Engineer: How does an antibody grip a surface where hydrophobic side chains lie among amides, charges and exposed backbone? That is the problem at this site on 30S ribosomal protein S24e from Nitrososphaerota.

The target sequence is: MEFIETNQTYNKLLKRHELHALIEFEQSPPTRKEMAQAIASRFNVPENHVVILKMECLFGSRRMRVHSHIYDNADDMRRFERGYILKRNELVQ

The starting antibody Fv is: VH: EVQLVESGAEVKKPGSSVKVSCKASGGTLGNYLITWVRQAPGQGLEWVGGFNLIFPITNYAQKFQGRVTITADESTSTAYMELTSLTSEDTAVYYCARQLSPDVNALAPWGQGTLVTVSS VL: DIQLTQSPSSLSASVGDRVTITCQASQDIKKNLNWYQQKPGKAPNLLIYDATSLQTGVPSRFRGSGSGTDFTFTISSLQPEDIATYYCQQLDGMKVTFGQGTRLEIK

Structure prediction before any mutation:
Amino acid sequence: MEFIETNQTYNKLLKRHELHALIEFEQSPPTRKEMAQAIASRFNVPENHVVILKMECLFGSRRMRVHSHIYDNADDMRRFERGYILKRNELVQ
Amino acid sequence: EVQLVESGAEVKKPGSSVKVSCKASGGTLGNYLITWVRQAPGQGLEWVGGFNLIFPITNYAQKFQGRVTITADESTSTAYMELTSLTSEDTAVYYCARQLSPDVNALAPWGQGTLVTVSS
Amino acid sequence: DIQLTQSPSSLSASVGDRVTITCQASQDIKKNLNWYQQKPGKAPNLLIYDATSLQTGVPSRFRGSGSGTDFTFTISSLQPEDIATYYCQQLDGMKVTFGQGTRLEIK
């Protein structure tokens, strides 16, 4: 997996970085967990602070657009992120 | 060239706390990961925890969770590691180290080390 | 969590010998492995990063190779000043893992 483009902004009110990335994959699209792990590795942040919002494959290519939040701490993540998103990311029960 | 200069050696009693400082000289801490590593006498290197200056996020080794606090003061280019409820097993040299660059997951430079001795 | 296993834990060699140290990761870490030299009473010193890249100022007799789970550190011709303990290390997602170290002595 390779990060082709990354753009991030800090949301001071929600205490999170909002990341938009374009990635390229070799064989099959990454799972949500694999994508969270890749972001955690790329930016040196704990995986349990990374939330994947959306993953969209680009037509006819091995490329994907990813929307992610990286929270300053887990308490703010649980306060501000939607519960179903947290469950989908396996960050809560 | 950035150098990391740590605070001086300390002798502590069991149950007390220690706070070690790590100051960047010849530059800043930068927008990098700062990490703390300790080494007990005759032993290997053991990760304590770190602070990502870009994302102001801390992470600690499970062994130290609840006893360690890592902070940074960007205005003074100084990072701190505080370890509480000390025992003789915490006797070690404590190093700070900086991530080499944002794209390289190696550690350089290193501080000179701070000997913390915990004895009755 | 990643575990790094170094081999051997200690070794003795003569000046001029080729020295090889291995590091095995518990899972695929690609090329995300670094090698350090630590002399007694000193902080670790970075020799090799990203498995194969030589840090600035490090003599060319030091070499790293490998990827995935199996990594090798080599000194092509051992010098007296190479007496030290050598560590492999991985940093990922803020987590830092060290191998247990390899103590190198001169015969």

Analyst: Every structure and binding effect here is computed, not measured. Numbering runs sequentially along each chain. Initially, heavy-chain CDR-H2 lies against a largely hydrophobic patch around target Val45, while CDR-H3 and light-chain CDR-L3 hydrogen-bond to target Asn44. Our baseline is always the best design so far.

Engineer: Is predicted binding worse or better with heavy-chain Q99T?

Analyst: Neither; it is about unchanged, so the baseline stays. Gln99 in CDR-H3 only grazes target Asn44, and threonine makes no lasting contact. Heavy-chain Phe55 loses target Gln8, and light-chain Gly93 and Met94 lose their backbone hydrogen bonds to Asn44, surprisingly at little apparent cost.

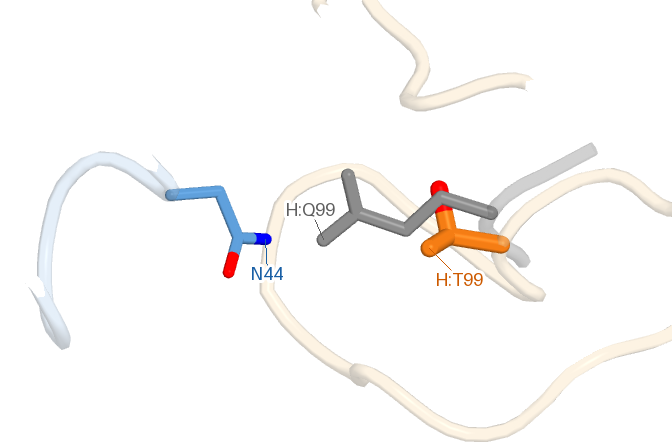
Heavy-chain Q99T beside target Asn44, with the old side chain gray, the new one orange and target residues blue. Here and below, any dashes link polar atoms that lie close in one sampled model; the text follows the consensus of the predictions, so the two can differ.

Engineer: So if I introduce heavy-chain I57E, does binding go down?

Analyst: Yes, it is predicted to drop sharply. Ile57 in CDR-H2 rests against target Val45, Pro46 and Asp72, whereas the glutamate candidate cannot be placed reliably. A carboxylate probably suits neither the hydrophobic pair nor the nearby acid.

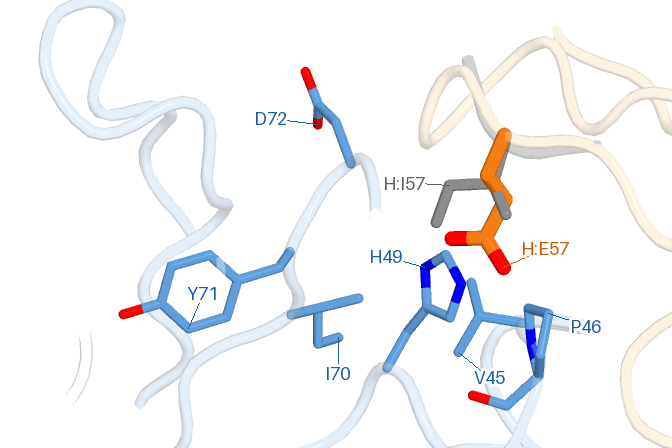
Heavy-chain I57E overlaid on the baseline pose, near target Val45, Pro46 and Asp72.

Engineer: Will heavy-chain N105Y let the binder engage the target more strongly?

Analyst: No, less strongly in the model. Asn105 in CDR-H3 hydrogen-bonds to target Asn44. Tyrosine bonds to the backbone of target Ser41 instead, and light-chain Gly93 loses its bond to Asn44. The small amide seems the better partner here.

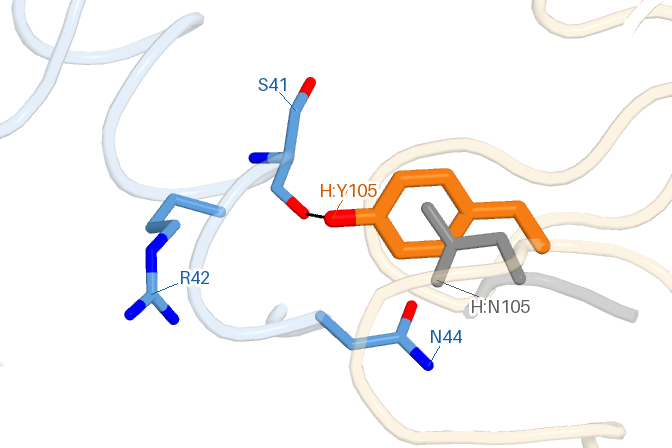
Heavy-chain N105Y with target Ser41, Arg42 and Asn44.

Engineer: What is your best estimate of whether heavy-chain F55Y strengthens, weakens or preserves binding?

Analyst: It weakens it greatly, by this estimate. Phe55 in CDR-H2 nestles among target Gln8, His17, Phe43, Val45 and Ile70. With tyrosine, no convincing complex emerges. The added hydroxyl may lack room or a hydrogen-bond partner.

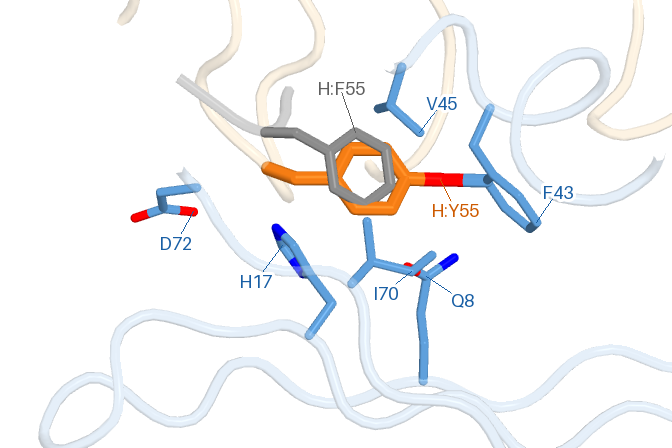
Heavy-chain F55Y among target Gln8, His17, Phe43, Val45 and Ile70.

Engineer: Is heavy-chain T58F something I'd regret ordering?

Analyst: Probably; predicted binding gets worse. Neither threonine nor phenylalanine at this CDR-H2 position holds a target contact. Light-chain Gly93 loses its bond to target Asn44, but that also happens with Q99T, so the contacts don't explain the decline.

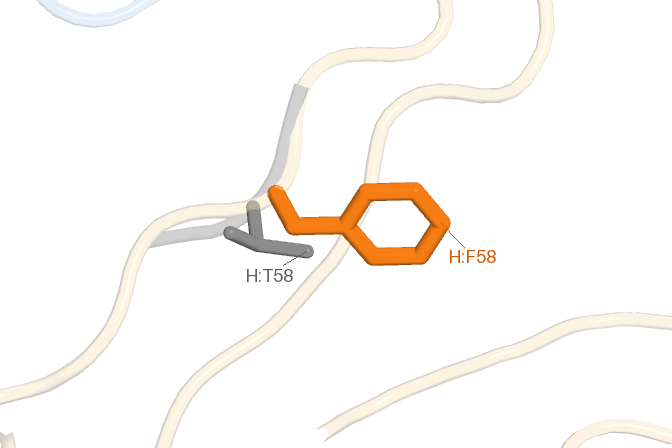
Heavy-chain T58F, with no target residue close enough to be drawn.

Engineer: Is binding worse or better with heavy-chain F55R?

Analyst: Far worse, as predicted, and the binding arrangement becomes uncertain. Arginine puts a flexible, charged chain where the ring meets target Phe43, Val45 and Ile70. Burying that charge is likely costly.

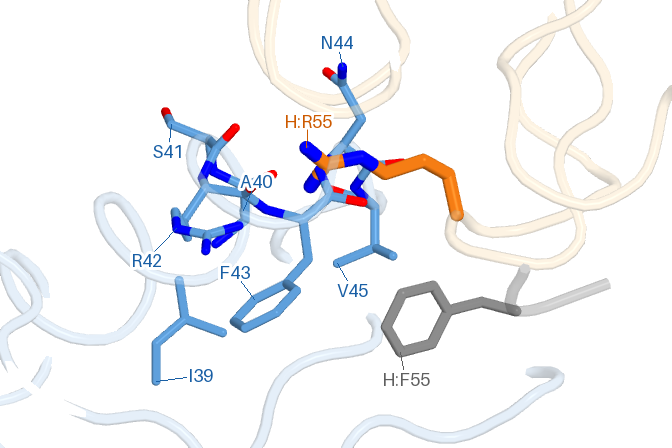
Heavy-chain F55R overlaid on the baseline pose, near target Phe43, Asn44 and Val45.

Engineer: And if I introduce heavy-chain F55I, does binding go down?

Analyst: Yes, computed binding falls steeply, with no dependable placement on the target. Isoleucine is hydrophobic, but shorter and branched. Alongside tyrosine and arginine, it suggests this pocket needs a flat, wholly nonpolar ring.

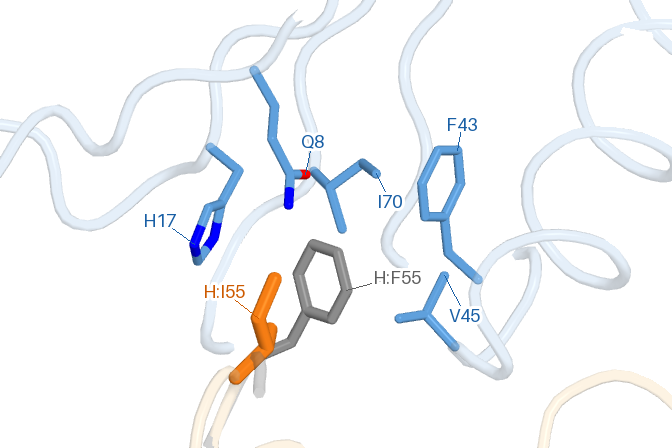
Heavy-chain F55I overlaid on the baseline pose, among target Gln8, His17, Phe43, Val45 and Ile70.

Engineer: Will light-chain G93N make the binder engage more strongly?

Analyst: No, about as strongly in the prediction, so we keep glycine. The CDR-L3 backbone bond to target Asn44 survives, and asparagine adds packing against target Ala40. There seems to be room for a side chain, though this one gains little.

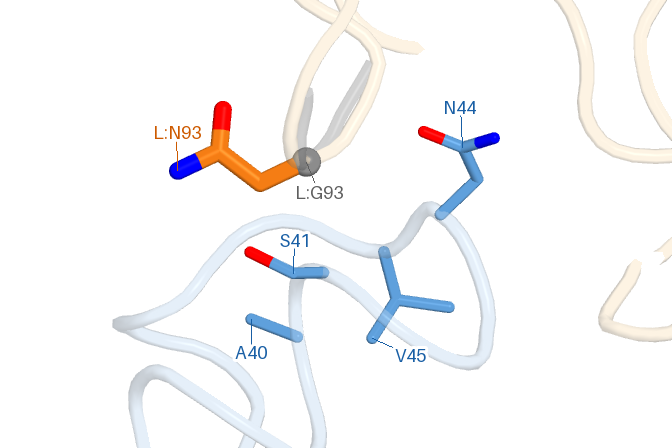
Light-chain G93N with target Ala40 and Asn44.

Engineer: Would you estimate that heavy-chain N52L strengthens, weakens or preserves binding?

Analyst: It weakens it severely, by this estimate. Asn52 in CDR-H2 hydrogen-bonds to the backbone of target Phe43 and Asn44. Leucine is similar in size but has no amide to make those bonds, which plausibly explains why the model finds no trustworthy fit.

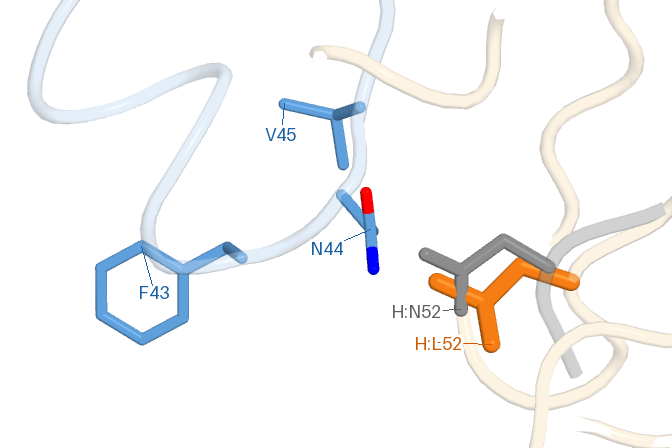
Heavy-chain N52L overlaid on the baseline pose, beside target Phe43, Asn44 and Val45.

Engineer: Would I regret ordering heavy-chain I57W?

Analyst: Probably; expected binding is much worse, and the antibody's position is left in doubt. Tryptophan keeps hydrophobic character, but may be too bulky for the space isoleucine fills against target Val45, Pro46 and Asp72.

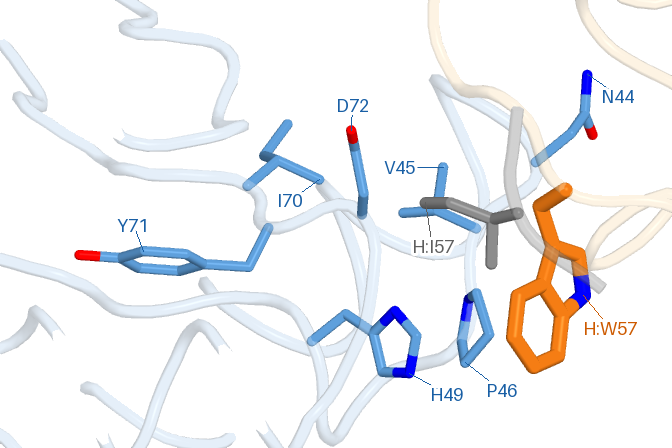
Heavy-chain I57W with target Val45, Pro46 and Asp72.

Engineer: Is binding worse or better with light-chain G93Y?

Analyst: Much worse in the model, which yields no credible complex. Glycine and asparagine both allow the backbone bond to target Asn44, so I suspect a broad, rigid ring crowds this stretch of the interface.

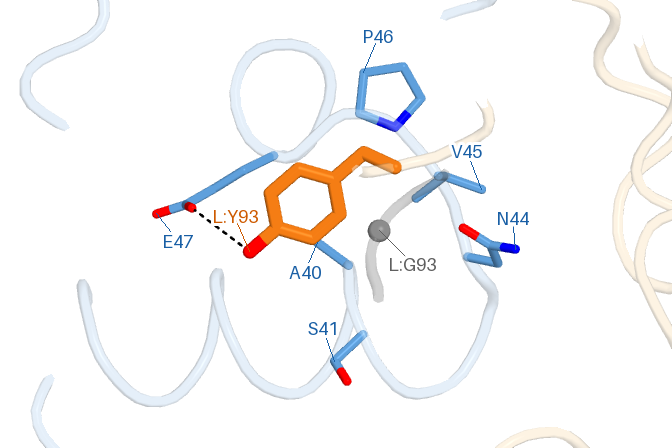
Light-chain G93Y near target Ala40, Ser41 and Asn44.

Engineer: So if I introduce heavy-chain D103G, does binding go down?

Analyst: Yes, predicted binding drops heavily, and no clear pose remains. Asp103 has no persistent target contact, so contacts can't account for this. Glycine might loosen CDR-H3, or remove a longer-range attraction to target Arg42.

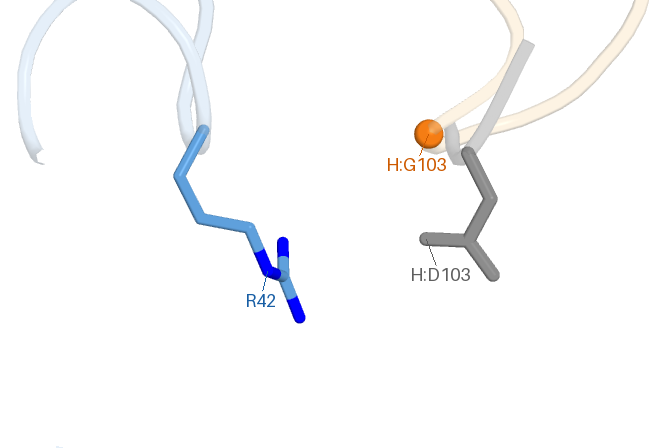
Heavy-chain D103G overlaid on the baseline pose, near target Arg42.

Engineer: Will heavy-chain I57S let the binder engage more strongly?

Analyst: No, far less strongly by prediction, without a reliable fit. Small, polar serine probably leaves target Val45 and Pro46 poorly covered. Taken with glutamate and tryptophan, it points to a need for medium-sized hydrophobic bulk.

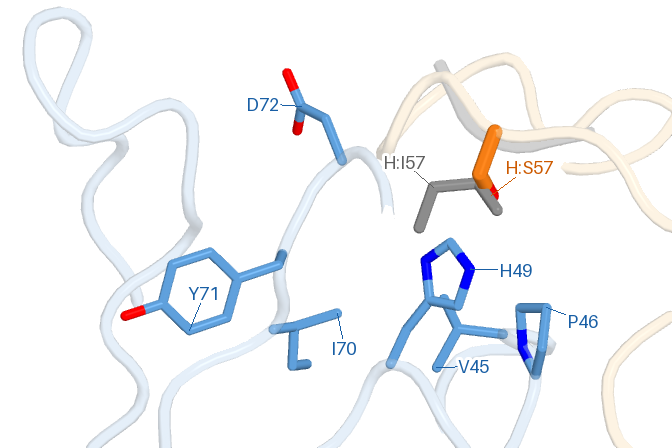
Heavy-chain I57S overlaid on the baseline pose, near target Val45, Pro46 and Asp72.

Engineer: What is your best estimate for heavy-chain I54Q: stronger, weaker or preserved binding?

Analyst: Stronger, by this estimate, and this candidate becomes the baseline. Ile54 in CDR-H2 only brushes target His17; glutamine lightly touches both His17 and Gln8. A polar side chain may suit this polar rim, though such faint contacts hardly explain the gain.

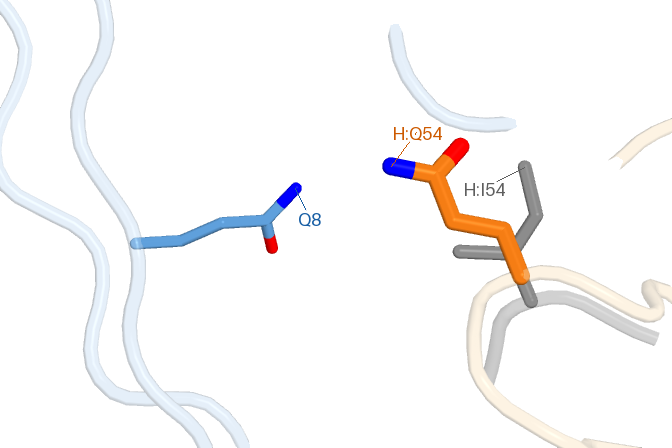
Heavy-chain I54Q beside target Gln8.

Engineer: Is light-chain L91S, added to that baseline, something I'd regret ordering?

Analyst: Probably; modelled binding gets far worse, and the pose becomes unreliable. Leu91 in CDR-L3 presses against target Asn44. Serine likely leaves a gap beside a residue that several antibody hydrogen bonds converge on.

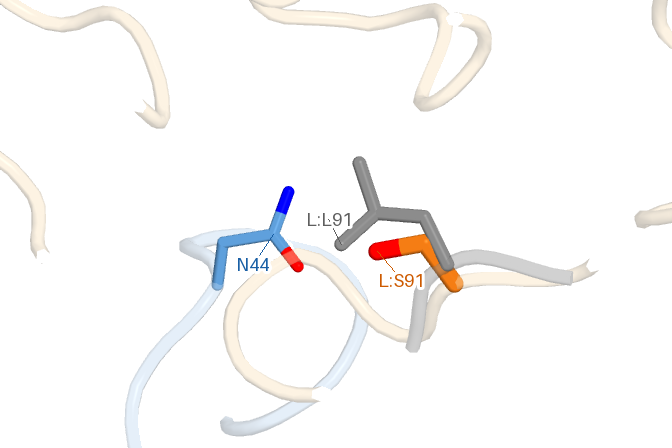
Light-chain L91S overlaid on the baseline pose, beside target Asn44.

Engineer: Is binding worse or better with light-chain G93K?

Analyst: Better, in the prediction, so it joins I54Q in the baseline. Lysine retains the backbone bond to target Asn44 and lies along target Gln37 and Ala40. Its slender, flexible chain may reach further along the helix than asparagine while avoiding the crowding suspected for tyrosine.

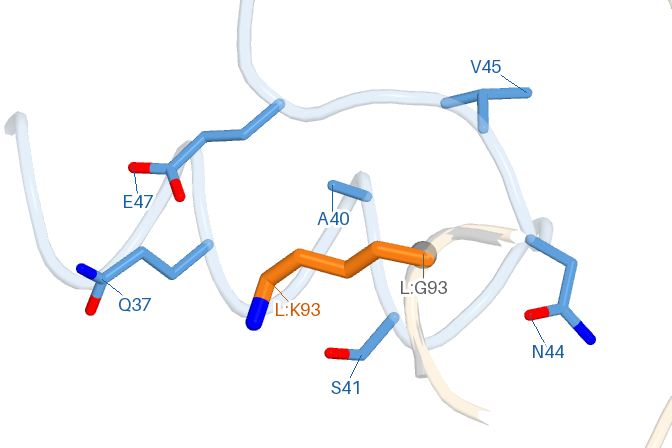
Light-chain G93K with target Gln37, Ala40 and Asn44.

Engineer: Which design is best overall?

Analyst: The one with heavy-chain I54Q and light-chain G93K. Its predicted binding is far better than the starting design's, with moderate confidence in the interface.

Its sequence is: VH: EVQLVESGAEVKKPGSSVKVSCKASGGTLGNYLITWVRQAPGQGLEWVGGFNLQFPITNYAQKFQGRVTITADESTSTAYMELTSLTSEDTAVYYCARQLSPDVNALAPWGQGTLVTVSS VL: DIQLTQSPSSLSASVGDRVTITCQASQDIKKNLNWYQQKPGKAPNLLIYDATSLQTGVPSRFRGSGSGTDFTFTISSLQPEDIATYYCQQLDKMKVTFGQGTRLEIK

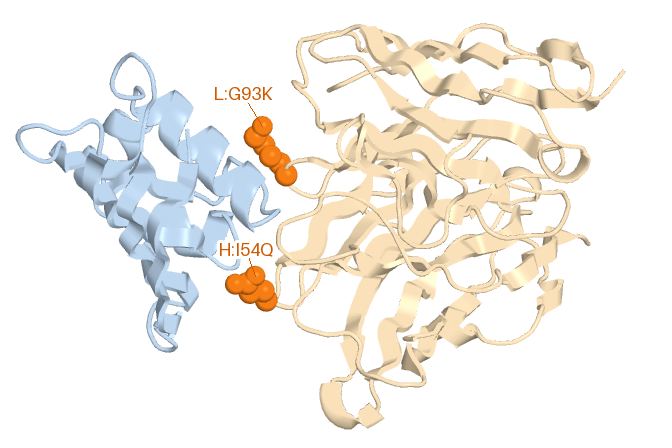
The whole final complex, with the target pale blue, the binder pale orange and the side chains changed from the start as orange spheres.

Engineer: What does this target want from a binder?

Analyst: The predictions favor a closely fitted hydrophobic center: heavy-chain Phe55 against target Phe43, Val45 and Ile70, and heavy-chain Ile57 over Val45 and Pro46. Around target Asn44, they favor small hydrogen-bonding amides at heavy-chain 52 and 105, with leucine packing at light-chain 91. Heavy-chain Asn59 and light-chain Met94 also cover target Pro46, and light-chain Asp92 bonds to target Ser41, though these positions are untested.

The predicted gains lie at the edges, with polar glutamine at heavy-chain 54 and long, flexible lysine at light-chain 93. The models argue against charge, added polarity or altered size at heavy-chain 55 and 57, and against aromatic rings at heavy-chain 58 and 105 or light-chain 93. They also favor keeping heavy-chain Asp103, despite its lack of steady contact.